# Tuning a minibinder against a DUF3143 protein

The target is a DUF3143 domain-containing protein from Synechococcales, a group of cyanobacteria. Its binding site combines a hydrophobic patch with exposed backbone, an acidic stretch and flanking arginines.

Target sequence: MRALETWLADLGAVRSDQDACLWQWSQPLWSAQIRLDQEDLQVIWLQDGATSQRSFPYGLSRLDIEAAMRAGP

Starting binder, a helical miniprotein of 73 residues: GKILSDEEALKIIGKAVRKYYKTRGKYLDSNDPEFDFLLEIQVIYLKSKGYKVDEEQVARVKEYLFFELKILN

The binder's first helix lies against target Gln38 to Asp40 and Tyr58 to Leu60. Its second helix covers target Leu4 and Tyr58, reaching from Arg62 at one end to Ala20 and Cys21 at the other.

All structures and binding outcomes here are computed predictions, not measurements. Each mutant is compared with its parent, the best design so far, and its mutations carry forward only if it improves on that parent.

## The two contact helices

If A16G+R24N+E68L is introduced, binding is predicted to weaken sharply. In the parent, binder Ala16 grazes target Gln38 and Glu39, binder Arg24 rests on target Gly59, and binder Glu68 makes no lasting contact. The mutant cannot be placed reliably on the target. Glycine may destabilize the first helix, and asparagine may fall short of the target loop.

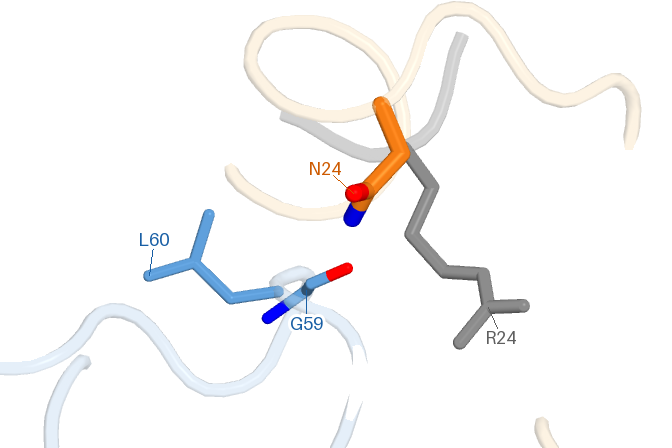
R24N overlaid on the parent's pose, with the old side chain gray, the new one orange, and target Gly59 and Leu60 blue. These views use one predicted model apiece and draw its polar contacts as dashes; the text goes by what most predictions agree on, which may be fewer bonds.

Applied to the parent, E40Y+I41R+I44K strongly disfavors modelled binding. Binder Glu40 originally touches target Arg2, while binder Ile41 covers target Leu4 and Tyr58 and binder Ile44 meets target Arg2 and Ala20. No dependable complex emerges, plausibly because burying arginine against a hydrophobic patch strips water from its charge.

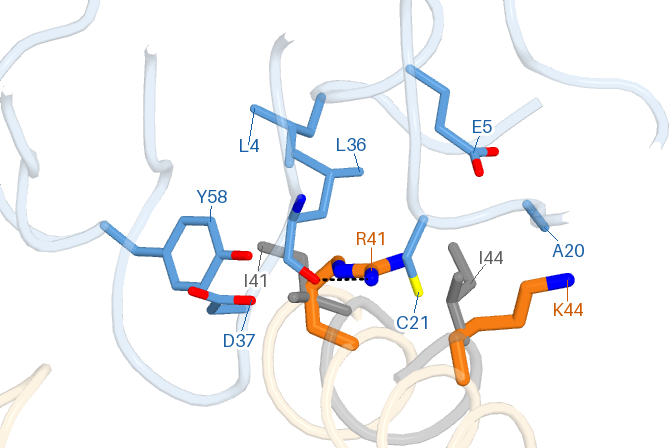
I41R and I44K near target Leu4, Ala20, Cys21 and Tyr58.

The predicted outcome for I12L+A16E+F37M, relative to the parent, is a loss. Binder Met37 keeps phenylalanine's contacts with target Ala3, Leu4 and Arg62, but binder position 12 loses its backbone hydrogen bond to target Gln38. The new Glu16 sits against target Glu39, which loses its salt bridge to binder Lys19. Repulsion between the two acids probably contributes.

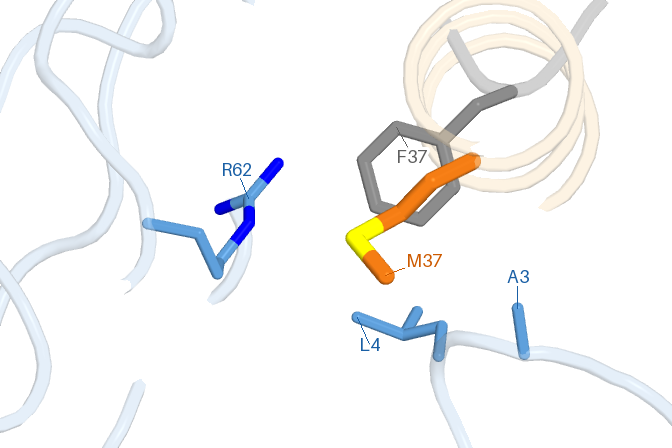
F37M beside target Ala3, Leu4 and Arg62.

Under E34D+E40Q+Y45H, interaction with the target is expected to be disfavored. Binder Asp34 preserves the salt bridge to target Arg62, and binder Gln40 trades contact with target Arg2 for a hydrogen bond to the Met1 backbone. Where binder Tyr45 spans target Cys21, Asp37 and Gln38, the smaller histidine reaches only Gln38, which may account for the cost.

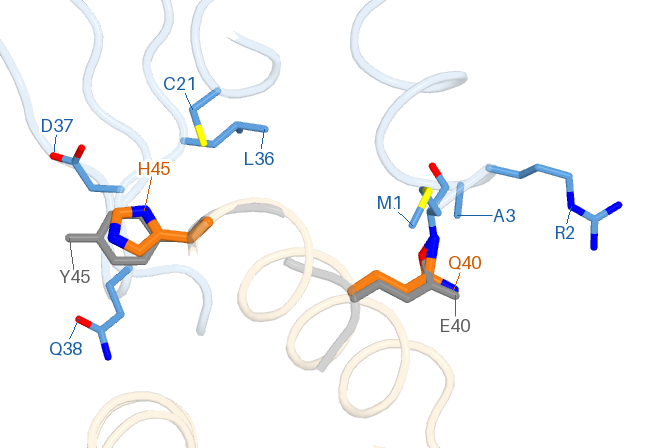
Y45H and E40Q with target Met1, Arg2, Cys21, Asp37 and Gln38.

## Around target Tyr58 and Ala20

The Y20S+T23N+I41W form is predicted to grip the target less tightly. Binder Ser20 keeps target Tyr58 but loses Gly59, and binder Asn23 gives up threonine's packing against target Gly59 and Leu60. The bulky Trp41 adds contacts with target Leu36, Asp40 and Leu41 and bonds to the Asp37 backbone, yet hydrogen bonds to target Gln38 disappear elsewhere. Extra contacts at one position need not improve the whole fit.

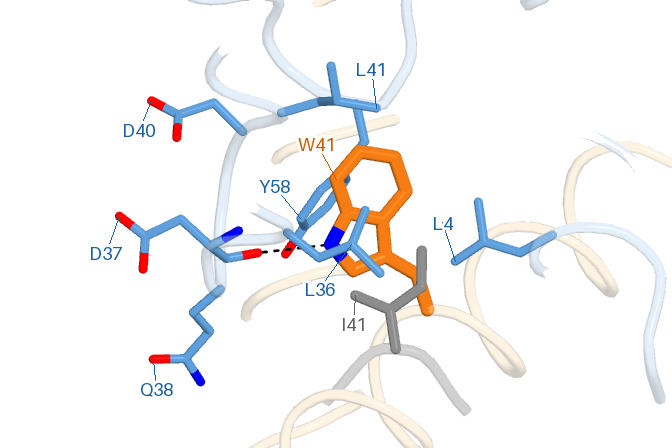
I41W among target Leu4, Leu36, Asp37 and Tyr58.

Edited by Y20S+L38V+I44Q, the binder is expected to bind less strongly. Serine again loses target Gly59, binder Val38 only brushes the target Tyr58 that leucine leans on, and binder Gln44 loosens the contact with target Ala20. New hydrogen bonds from binder Glu40 to the backbone of target Ala3 and Leu4 apparently cannot offset the thinner hydrophobic cover.

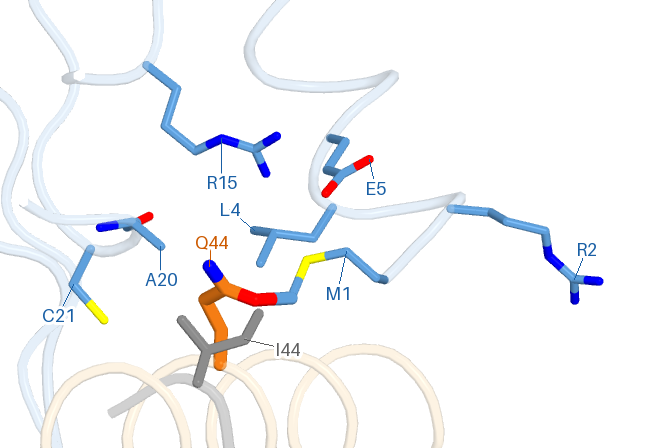
I44Q near target Leu4, Arg15, Ala20 and Cys21.

If Y20Q+I44W+Y45K is introduced, computed binding weakens greatly. The binder loses the rings that cover target Tyr58 and Gly59 on one side and Cys21, Asp37 and Gln38 on the other, while gaining bulk near target Ala20. With no trustworthy pose, disrupted packing remains an inference.

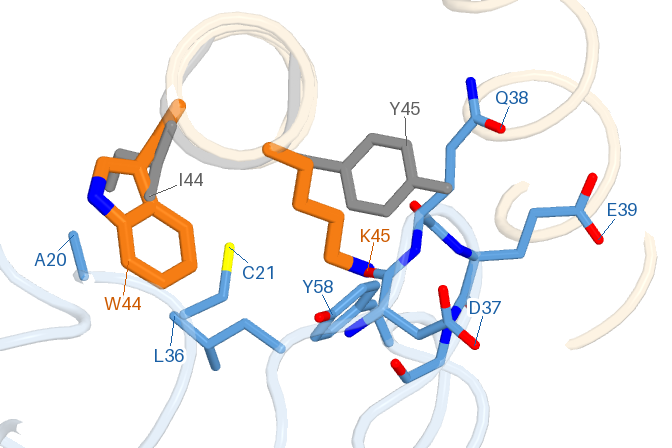
I44W and Y45K overlaid on the parent's pose, near target Ala20, Cys21, Asp37 and Gln38.

## The charged and polar rim

Applied to the parent, E34Q+F37D+I44R is roughly neutral for predicted binding. Binder Gln34 forfeits the salt bridge to target Arg62. Binder Asp37 replaces phenylalanine's packing with hydrogen bonds to the backbone of target Met1, Arg2 and Leu4. Binder Arg44 pairs with target Glu5 and bonds to the Ala20 backbone, although it also approaches the like-charged target Arg15. Gains and losses seem to cancel, and the parent stays.

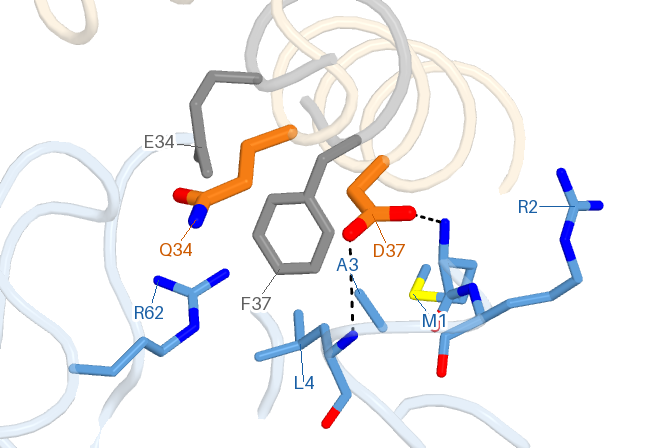
F37D and E34Q with target Met1, Arg2, Leu4 and Arg62.

The computed outcome for K15Q+K19R+E34K is a heavy loss against the parent. Beforehand, binder Lys15 skims target Glu39, binder Lys19 forms salt bridges with target Glu39 and Asp40, and binder Glu34 pairs with target Arg62. The mutant has no convincing placement, and putting a positive charge opposite that arginine is one likely cause.

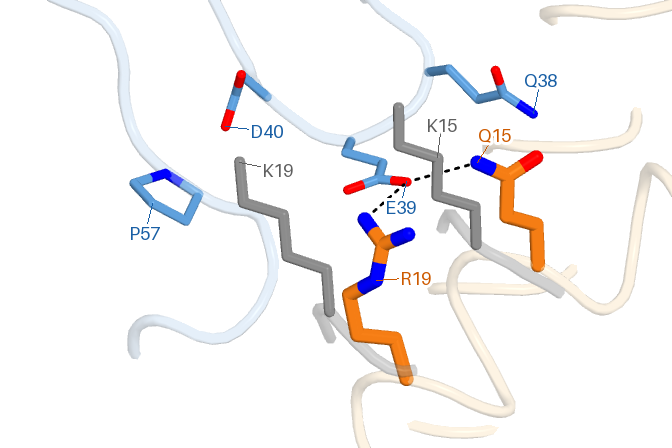
K19R and K15Q beside target Gln38, Glu39, Asp40 and Pro57.

Under K19Y+Q42F+S48A, the modelled interaction is strongly disfavored, and its geometry is unresolved. Tyrosine cannot reproduce the salt bridges of binder Lys19, nor can phenylalanine supply the hydrogen bonds from binder Gln42 to the side chain and backbone of target Gln38. Binder Ser48 hardly reaches target Asp19 and Cys21, making it a weaker suspect.

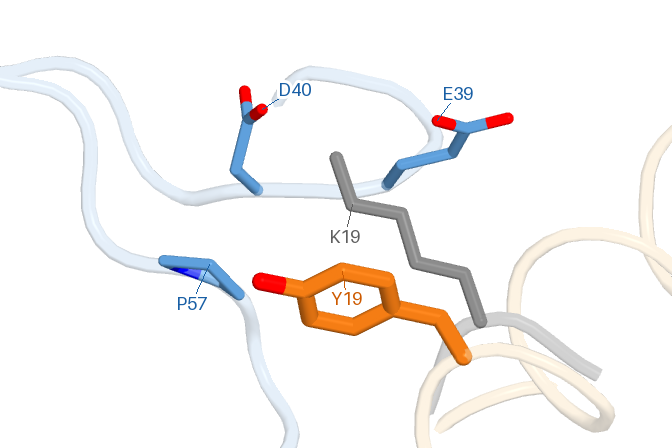
K19Y overlaid on the parent's pose, with target Glu39, Asp40 and Pro57.

The I13F+Q42K+I44L form is expected to hold the target far less tightly. In the parent, binder Ile13 grazes target Gln38, binder Gln42 bonds to it, and binder Ile44 rests on target Arg2 and Ala20. No reliable pose remains. Lysine donates hydrogen bonds but cannot accept them as an amide does, so it may suit target Gln38 poorly.

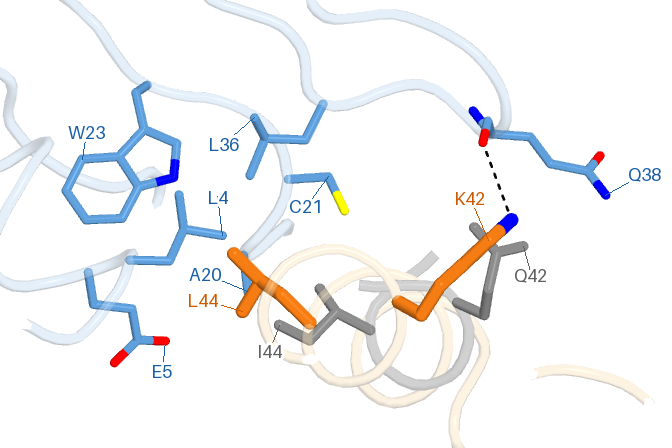
I44L and Q42K near target Leu4, Ala20, Cys21 and Gln38.

## The hydrophobic center and its neighbors

Edited by R24N+L38V+I41R, the binder is predicted to bind much less strongly. These positions normally contact target Gly59, Tyr58 and Leu4, but the mutant finds no credible arrangement. Arginine at binder position 41 again accompanies a large loss, consistent with a penalty for buried charge, though the other mutations may share the blame.

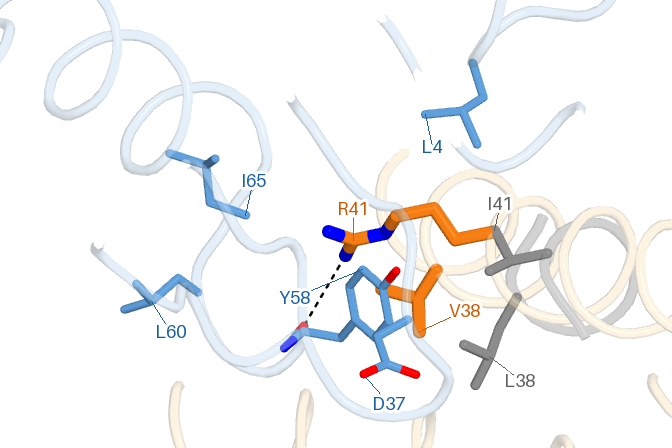
I41R and L38V with target Leu4, Asp37, Tyr58 and Leu60.

If Y20F+T23V+I41V is introduced, binding is predicted to improve. Binder Phe20 retains target Tyr58 and Gly59, binder Val23 adds target Pro57 to Gly59 and Leu60, and binder Val41 still covers target Leu4 and Tyr58. Nearby, binder Phe37 exchanges target Ala3 for Trp7, and binder Glu40 bonds to the backbone of target Ala3 and Leu4. Shedding hydroxyls and trimming the central side chain may permit a drier, closer fit. This mutant becomes the parent.

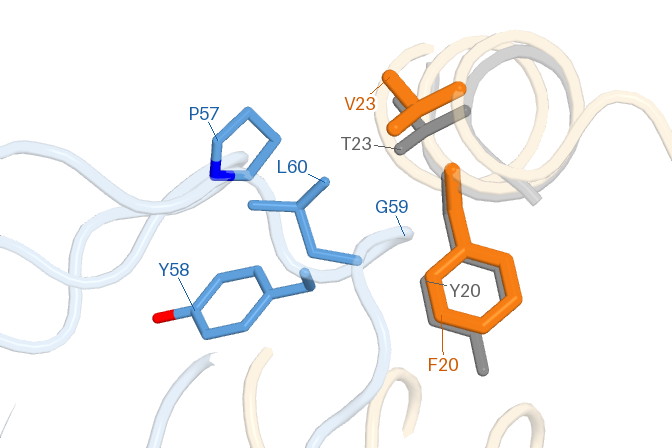
T23V and Y20F against target Pro57, Tyr58, Gly59 and Leu60.

Applied to this new parent, L38F+Q42N+I44V favors computed binding. Each position keeps its partners: binder Phe38 meets target Tyr58, binder Asn42 bonds to target Gln38, and binder Val44 touches target Leu4 and Ala20. Binder Ala16 and Glu34 now settle against target Gln38 and Ser61, respectively, and binder Arg24 bonds to the target Gly59 backbone. The shorter side chains may draw the helices closer while the new ring complements the target tyrosine. All three mutations carry forward.

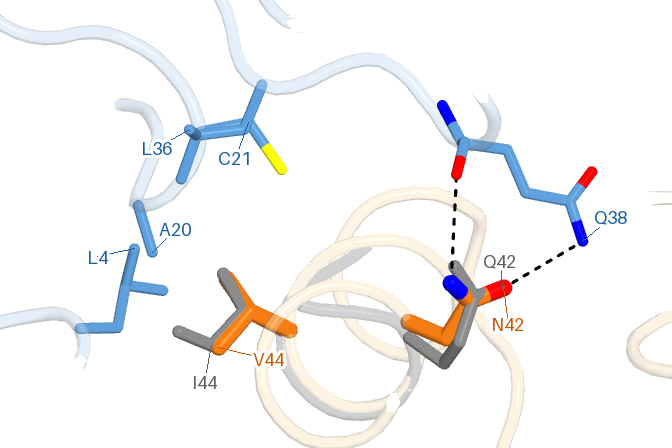
I44V and Q42N beside target Leu4, Ala20 and Gln38.

The modelled outcome for F20L+F38R+V44I, compared with the parent, is a large loss. Binder Leu20 loses target Tyr58 and scarcely reaches Gly59, while binder Ile44 shifts from target Leu4 to Glu5. Binder Arg38 bonds to the backbone of target Tyr58 and Leu60, but binder Ile12 and Lys19 lose their respective bonds to target Gln38 and Asp40. Removing both rings may unseat the first helix.

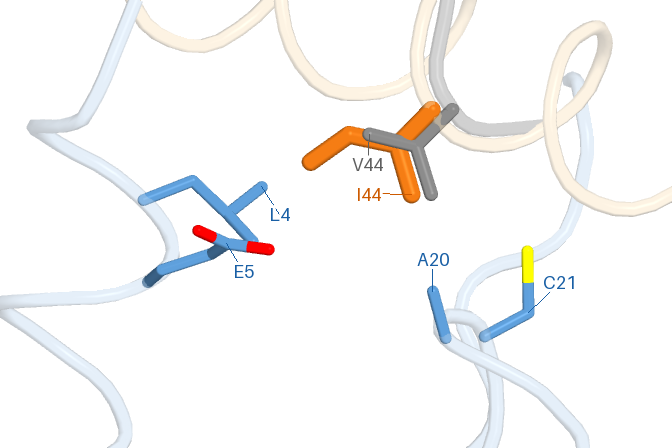
V44I with target Leu4, Glu5, Ala20 and Cys21.

Under V23T+R24K+N42Q, interaction is predicted to be disfavored. The restored binder Thr23 and Gln42 keep the parent's partners, whereas binder Lys24 touches target Gly59 without arginine's hydrogen bond to its backbone. That bond, a more polar position 23 or the longer amide could each matter, and this mutant cannot separate them.

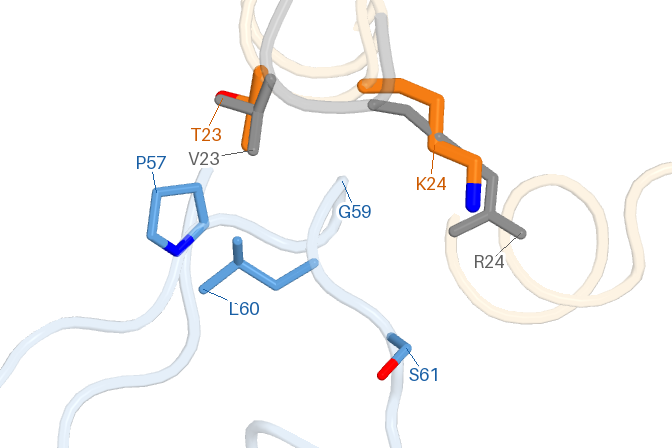
V23T and R24K along target Pro57, Gly59, Leu60 and Ser61.

The I12V+F20I+V41F form is computed to grip far less tightly. In the parent, binder Ile12 bonds through its backbone to target Gln38, and binder Phe20 and Val41 both meet target Tyr58. The mutant's placement is uncertain, but it plausibly removes a useful ring from the first helix and crowds the center with another.

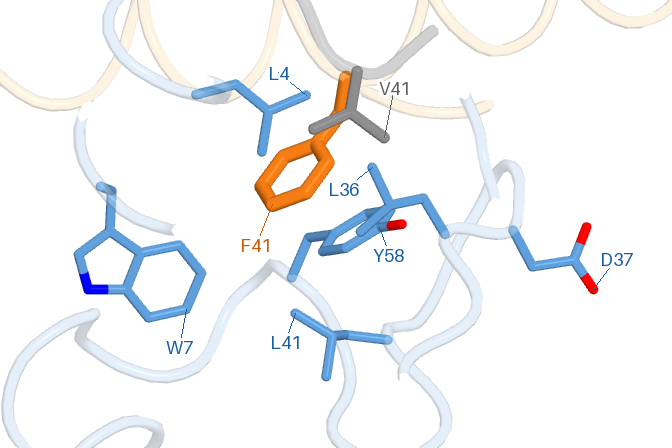
V41F among target Leu4, Trp7, Leu36 and Tyr58.

## The periphery and the Tyr58 patch

Edited by K22R+D36N+F66V, the binder is expected to bind more strongly. None of these positions contacts the target consistently, before or after. Binder Phe37 gains target Tyr58, while binder Arg24 loses its hydrogen bond to target Gly59, so that bond appears dispensable. The contacts do not clearly explain the improvement. This mutant becomes the parent.

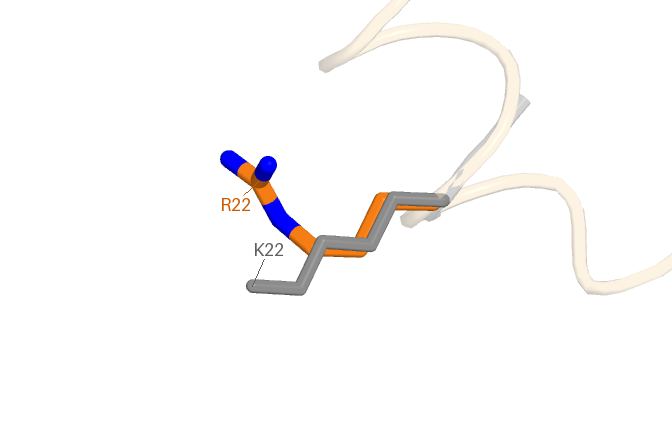
K22R, with no target residue close enough to be drawn.

If F20Y+F38L+V41I is introduced, predicted binding weakens greatly, so the parent stays. All three mutations restore starting residues. Binder Tyr20 and Leu38 keep their partners, but binder Ile41 moves from target Leu4 and Tyr58 to Leu36. Binder Glu34 also loses target Ser61 and its bond to the Arg62 backbone. Even conservative replacements can apparently shift how a helix sits.

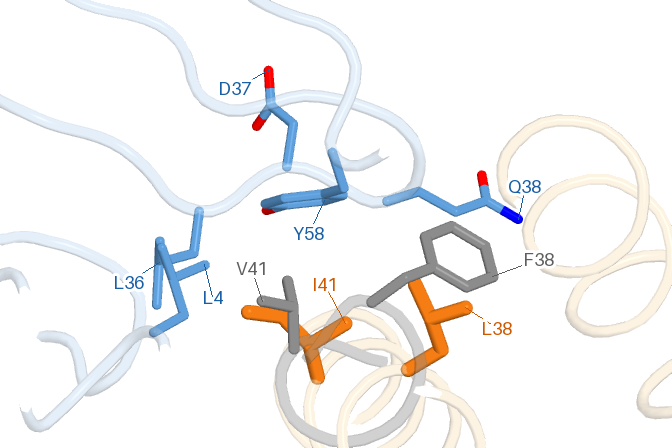
V41I and F38L near target Leu4, Leu36 and Tyr58.

## The interface as a whole

The best design carries Y20F+T23V+I41V, L38F+Q42N+I44V and K22R+D36N+F66V. It is predicted to bind far better than the start, with a confidently modelled interface.

Final sequence: GKILSDEEALKIIGKAVRKFYRVRGKYLDSNDPEFNFFLEVNVVYLKSKGYKVDEEQVARVKEYLVFELKILN

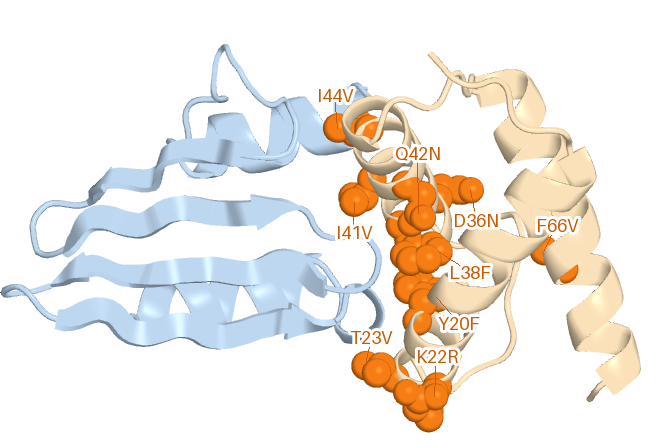
The final complex, with the target pale blue, the binder pale orange and the changed side chains as orange spheres.

Because the mutations come in groups, preferences at single positions are inferences. The predictions favor phenylalanines at binder positions 20 and 38 around target Tyr58, compact valines at 41 and 44 over target Leu4, and another valine at 23 against target Pro57, Gly59 and Leu60. Binder Phe37 extends this hydrophobic surface, although polar residues at 37 and 44 can break even when they find partners.

Around that center, the predictions favor a short amide at binder position 42 for target Gln38, lysine at 19 for target Asp40, and glutamates at 34 and 40 for target Arg62 and the backbone of Ala3 and Leu4. Binder Ala16 and Tyr45 complete the packing around target Gln38. The predictions argue against charge or bulk at binder position 41, giving up the rings at 20 and 45, losing the amide at 42, and placing like charges opposite target Glu39 or Arg62.